The target is a type II toxin-antitoxin system VapC family toxin from Leptospira interrogans.

Target sequence: MIKSIALDTSAYSSFARGNSQIAGLVQQASYICIPFVVLGELRAGFLGGNQMQSNERNLMKFLNDQRVIILHSDDQTSHHYARIYIYLRKRGITIPQNDLWIAALIAQYNIKLCTTDKHFENIEFLNIEKIDND

Starting minibinder sequence: MQTEDDEDANIFRILMSAYRRVKASLESGHHSHFNRNQFRKLRKQFRDFLDARGLEELFPLLQ

Predicted starting complex, target first:
Amino acid sequence: MIKSIALDTSAYSSFARGNSQIAGLVQQASYICIPFVVLGELRAGFLGGNQMQSNERNLMKFLNDQRVIILHSDDQTSHHYARIYIYLRKRGITIPQNDLWIAALIAQYNIKLCTTDKHFENIEFLNIEKIDND
Amino acid sequence: MQTEDDEDANIFRILMSAYRRVKASLESGHHSHFNRNQFRKLRKQFRDFLDARGLEELFPLLQ
């Protein structure tokens, strides 16, 4: 049984498109966390497309769900960020900056992250639920 | 795999952090429909979390 999961931008987008794997995880979880930076990425994508008002309405509906919690960064997040940065640097790996902040939050709160993004596989101590792209 | 107690401790920290942030925003005068709705939701989430675990006496400390 999964008590809490986190969604990155890729997992939320897959959920919104009706991906059955992520839909099952969302249905089973007691708490669904979404990092604040993911909201910025989603909204940037909405503004770049033709359906921004509909997409924003759907996001607001999701954020108002009784089980959904927005994760914000704080002072402790910066320490996790720095540790993960050095971990990746020692391995010769770079990832997008927003992914690094997401990883920092996941490490800080020890949450399972649902994602289709393989970048997180490089951070072996994170709890990752890889979502298949259909 | 995390133990049940570890997951509860993590959830408690997540709820506390989210609740405190929205509460501070409202106390600073940053009112919006979204912030008020988030505050009501987080209070209920936190109360329900504590009640389910027999920790209801902690809820007044969040006020």

All structures and outcomes here are computed, and none has been tested in the laboratory.

## Candidate 1: positions 13 and 41

The first candidate changes the binder's arginine 13 to isoleucine and lysine 41 to tryptophan. Arg13 hydrogen bonds to the target's Gln108 backbone and rests on Tyr109, while Lys41 bonds to the backbone of target Leu63, Asp65, Gln66 and Val68.

Predicted affinity is lower, so the starting design remains the current lead. Ile13 and Trp41 touch Tyr109 and Gln66 respectively but form none of those bonds, and binder Gln2 and Glu4 also lose contacts. The missing bonds may explain the drop, though the two substitutions cannot be separated.

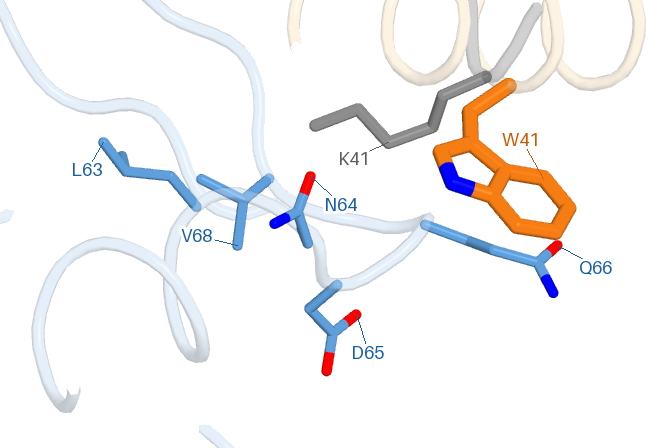
Lysine 41 to tryptophan beside target Leu63 through Gln66 and Val68, with the old side chain gray, the new one orange and target residues blue. These views use one predicted model apiece and draw its polar contacts as dashes; the description keeps to bonds found in a majority of the models.

## Candidate 2: position 34

Binder phenylalanine 34, which lies against target Met60, Leu63 and Ile70, changes to alanine.

Computed binding goes down. Ala34 makes no lasting contact, probably because a methyl group cannot cover this hydrophobic patch.

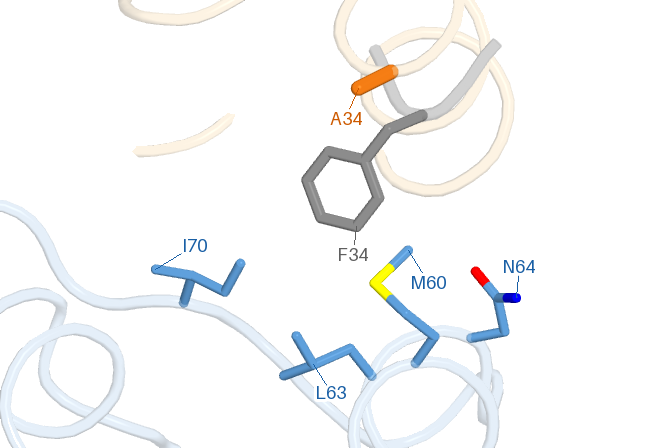
Phenylalanine 34 to alanine, with target Met60, Leu63, Asn64 and Ile70.

## Candidate 3: positions 15 and 53

Here the binder's leucine 15 goes to tyrosine and arginine 53 to glutamate. Leu15 touches target Tyr31 and Ile69, and Arg53 sits near the similarly charged target Lys3.

The pair is expected to hurt and is dropped. Tyr15 keeps both neighbors, Glu53 hardly reaches Lys3, and binder Gln2 and Glu4 lose contacts. An awkward fit for the ring could outweigh any relief of charge repulsion.

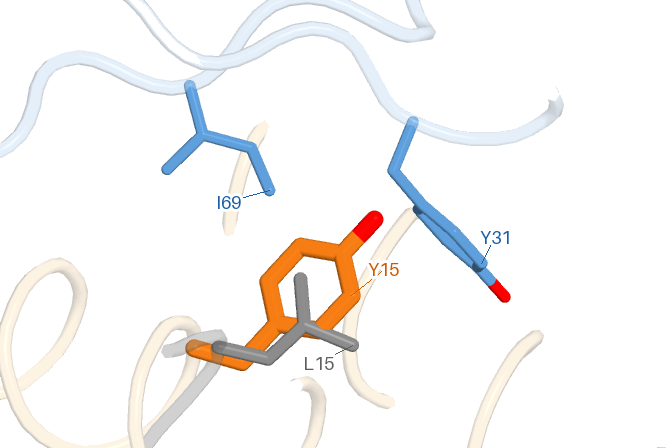
Leucine 15 to tyrosine, with target Tyr31 and Ile69.

## Candidate 4: positions 10 and 53

Binder asparagine 10, resting on target Tyr109, changes to serine, and arginine 53, near target Lys3, changes to histidine.

Predicted affinity is higher, making this the current lead. Ser10 hydrogen bonds to the Tyr109 backbone, while the mostly neutral His53 only grazes Lys3. The new bond, reduced repulsion or both may be responsible.

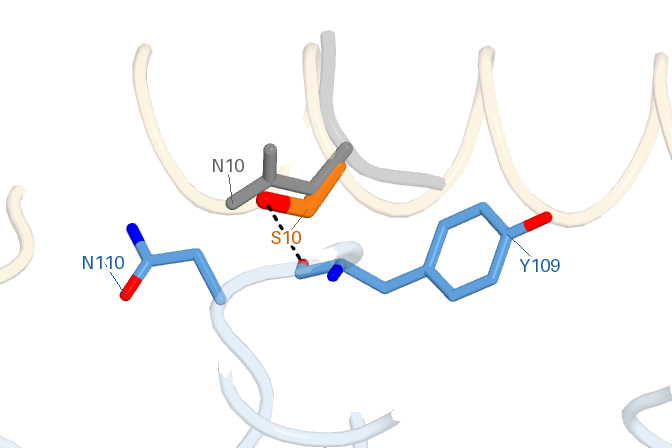
Asparagine 10 to serine, with target Tyr109 and Asn110.

## Candidate 5: position 13

The binder's arginine 13 changes to lysine. The arginine bonds to the target's Gln108 backbone and leans on Tyr109.

Computed binding holds about steady, and the current lead stays. Lys13 retains only the Tyr109 contact, so the bond appears dispensable. That points toward position 41 in the first candidate, without proving it.

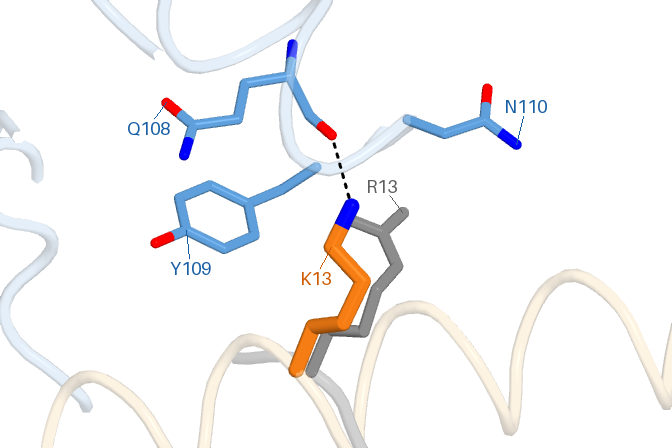
Arginine 13 to lysine, with target Gln108, Tyr109 and Asn110.

## Candidate 6: positions 11 and 41

This candidate takes binder isoleucine 11 to phenylalanine and lysine 41 to leucine. Ile11 touches target Lys3, Ser4 and Tyr31, and Lys41 bonds to the target backbone between Leu63 and Val68.

Predicted affinity is much lower. Phe11 now meets target Ile2, Tyr31 and Ile69, and binder Leu15 loses Tyr31. Leu41 touches target Asn64 and Gln66, but its side chain cannot donate hydrogen bonds. Either disturbance could be costly.

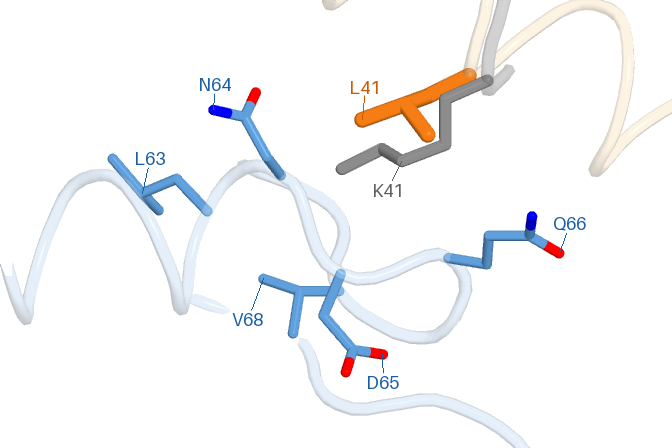
Lysine 41 to leucine, with target Leu63 through Gln66 and Val68.

## Candidate 7: positions 11 and 45

Binder isoleucine 11, against target Lys3, Ser4 and Tyr31, goes to methionine. Alongside it, glutamine 45, which bonds to the target's Gln66 backbone, goes to tyrosine.

Computed binding falls sharply. Met11 keeps only Tyr31, and Tyr45 trades the bond for contact with target Tyr31, Gln66 and Arg67. Binder Leu15 loses target Ile69, suggesting that one or both substitutions unsettle the nearby packing.

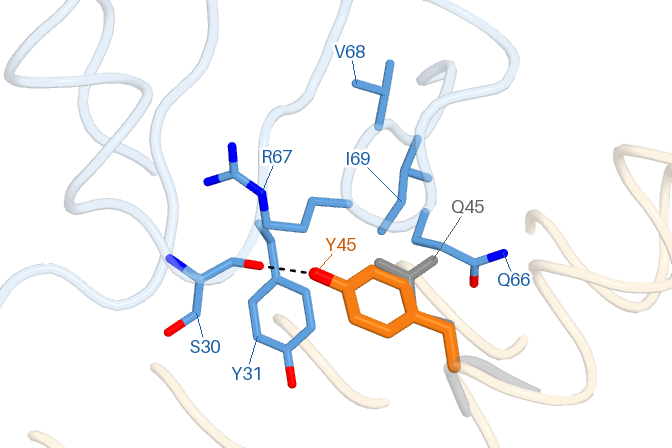
Glutamine 45 to tyrosine, with target Ser30, Tyr31 and Gln66 through Ile69.

## Candidate 8: positions 17 and 42

The substitutions are serine 17 to alanine and leucine 42 to tyrosine. Binder Ser17 hydrogen bonds to target Tyr109, and Leu42 sits against target Ile69.

Together they are expected to help, and both enter the current lead. Ala17 scarcely touches Tyr109, while Tyr42 keeps Ile69 and bonds to the target's Ile70 backbone. Tyrosine plausibly suits this strand by offering both a ring and a hydroxyl, though helix-favoring alanine may also contribute.

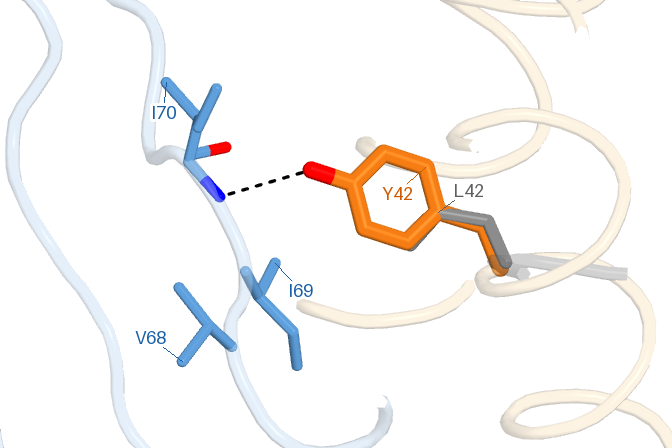
Leucine 42 to tyrosine, with target Val68, Ile69 and Ile70.

## Candidate 9: position 11

Binder isoleucine 11, now touching target Lys3 and Tyr31, changes to valine.

Predicted affinity is essentially unchanged, so isoleucine stays. Val11 keeps Tyr31 but gives up Lys3, amid small contact shifts elsewhere. A compact branched side chain seems sufficient here.

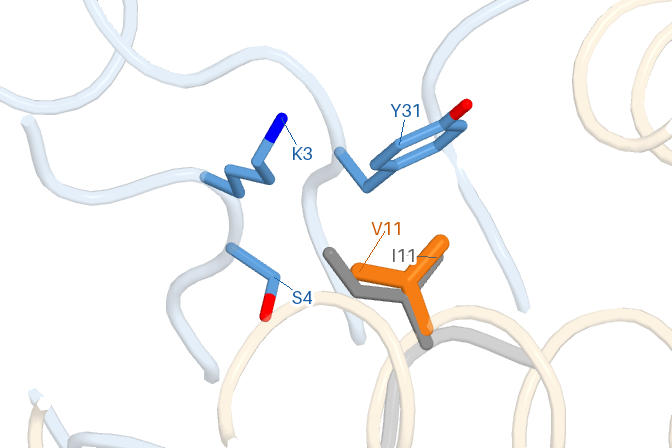
Isoleucine 11 to valine, with target Lys3, Ser4 and Tyr31.

## Candidate 10: positions 41 and 42

Two binder neighbors change, lysine 41 to tyrosine and tyrosine 42 to alanine. Lys41 bonds to the target backbone between Leu63 and Val68, while Tyr42 touches Ile69 and bonds to Ile70.

Computed binding goes down steeply. Tyr41 lies along target Asn64 through Gln66 and bonds only to the Asn64 backbone, Ala42 has no stable partner, and binder Leu15 loses Ile69. Weakening adjacent anchors together probably accounts for the large loss.

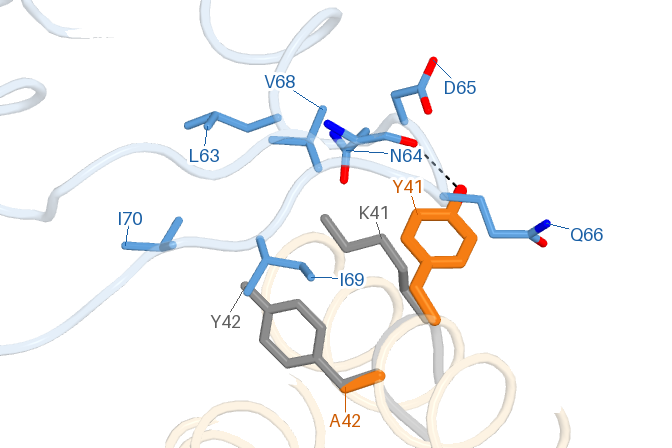
Lysine 41 to tyrosine and tyrosine 42 to alanine, with target Leu63 through Gln66 and Val68 through Ile70.

## Candidate 11: position 15

The binder's leucine 15, in contact with target Tyr31 and Ile69, changes to phenylalanine.

This substitution is expected to hurt badly. Phe15 keeps both partners, but binder Glu7 and Ile11 lose their hold on target Lys3. As with tyrosine earlier, a ring here may nudge the first helix out of place.

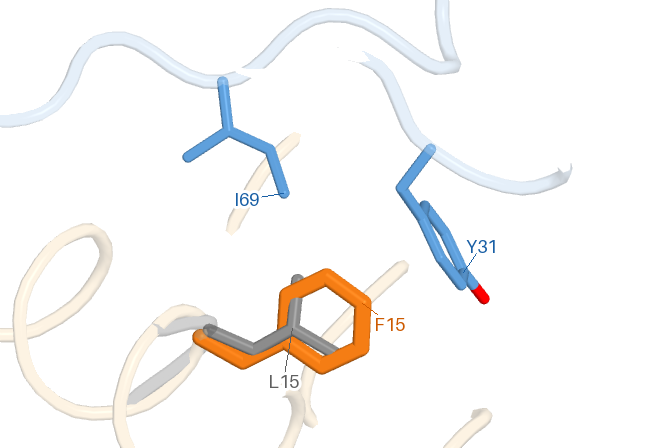
Leucine 15 to phenylalanine, with target Tyr31 and Ile69.

## Candidate 12: positions 7 and 18

Next, binder glutamate 7 goes to leucine and alanine 18 to lysine. Glu7 bonds to the backbone of target Lys3 and Ser4, and Ala18 just brushes target Ile69.

Predicted affinity is far lower. The binder cannot be placed reliably, so its new contacts are unknown. Losing glutamate's bonds or forcing a long charged side chain beside Ile69 are possible causes.

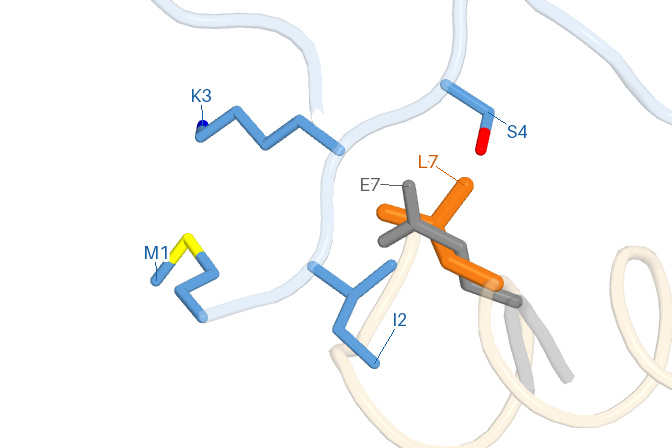
Glutamate 7 to leucine, with target Met1 through Ser4.

## Candidate 13: positions 13 and 21

Binder arginine 13 changes to asparagine and arginine 21 to phenylalanine. The former contacts target Gln108 and Tyr109, the latter target His72.

Computed binding barely moves, and neither substitution is kept. Asn13 stays on Tyr109 without the Gln108 bond, and Phe21 stays on His72. Unless their effects cancel, neither position seems to need a positive charge.

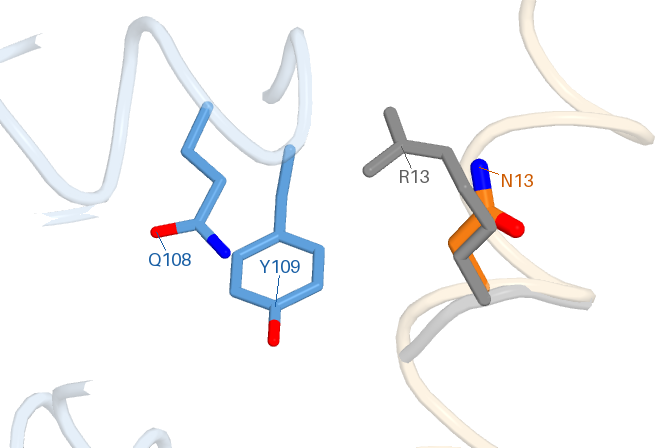
Arginine 13 to asparagine, with target Gln108 and Tyr109.

## Candidate 14: positions 37 and 42

This candidate combines asparagine 37 to serine with tyrosine 42 to methionine. Binder Asn37 grazes target Asn64, while Tyr42 touches target Ile69 and bonds to the Ile70 backbone.

Predicted affinity is lower. Ser37 remains peripheral, and Met42 keeps Ile69 but loses the bond. That loss is the likelier cause, although neither substitution is tested alone.

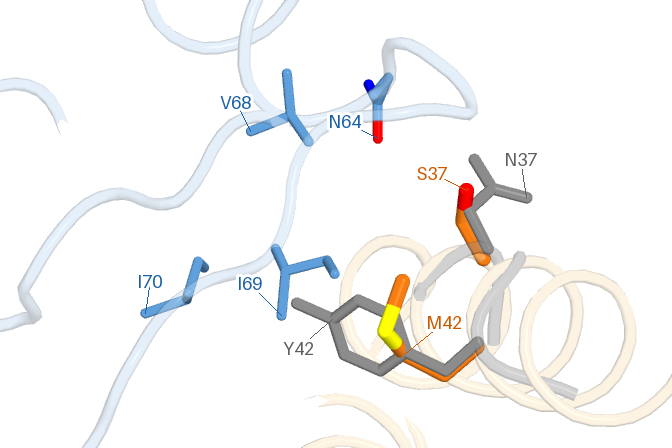
Tyrosine 42 to methionine and asparagine 37 to serine, with target Asn64 and Val68 through Ile70.

## Candidate 15: position 45

Binder glutamine 45, hydrogen bonded to the target's Gln66 backbone, changes to methionine.

Computed binding goes up, and this becomes the current lead. Met45 spreads across target Tyr31, Gln66, Arg67 and Ile69, apparently outweighing the Gln66 bonds that it and binder Lys41 lose. Its flexible nonpolar chain reaches Ile69, which the earlier tyrosine does not.

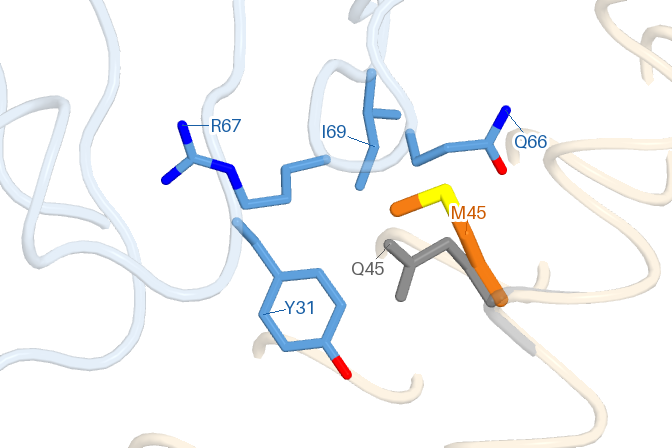
Glutamine 45 to methionine, with target Tyr31, Gln66, Arg67 and Ile69.

## Candidate 16: position 2

Binder glutamine 2, in a loop that skims target Asn110 and Asn127, changes to leucine.

Predicted affinity stays about level, leaving the current lead in place. Leu2 finds no consistent partner, so this position probably contributes little.

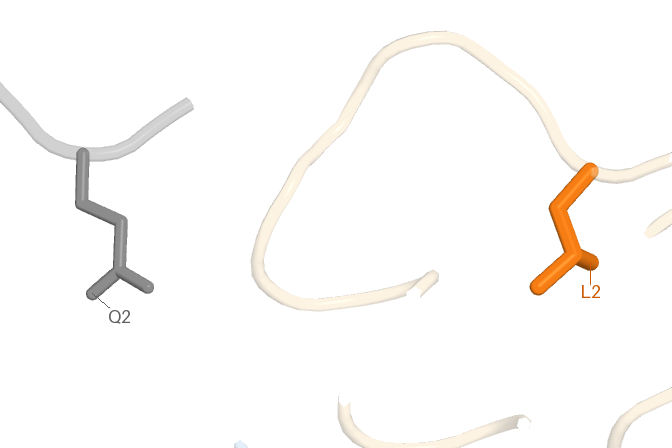
Glutamine 2 to leucine, with the old binder overlaid on the new pose and no target residue near enough to draw.

## What the target favors

The best design is candidate 15, with a confidently modelled interface and much higher predicted affinity than the start. It carries asparagine 10 to serine, serine 17 to alanine, leucine 42 to tyrosine, glutamine 45 to methionine and arginine 53 to histidine.

Final sequence: MQTEDDEDASIFRILMAAYRRVKASLESGHHSHFNRNQFRKYRKMFRDFLDAHGLEELFPLLQ

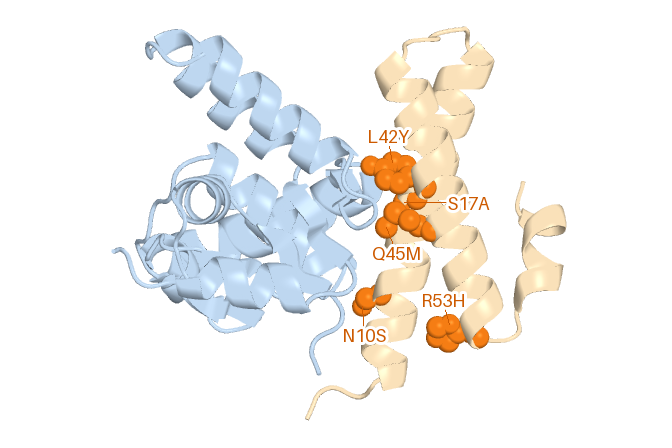
The final complex, with the target pale blue, the binder pale orange and side chains that differ from the start as orange spheres.

The predictions favor nonpolar, nonaromatic side chains around target Tyr31 and Ile69: isoleucine or valine at binder position 11, leucine at 15 and methionine at 45. Binder Ile14, never varied, adds contact with target Cys33, Ile69, Leu71 and Tyr109, and Phe34 provides the bulk needed over target Met60, Leu63 and Ile70.

They also favor hydrogen bonds to the target backbone from binder Glu7, Ser10, Lys41 and Tyr42, though that evidence comes from paired substitutions. Binder positions 2, 13 and 21 appear tolerant. The predictions argue against a ring at 15 or alanine at 34 and, less firmly, against replacing Lys41, enlarging Ile11 or Ala18, or putting positive charge near the target's Lys3.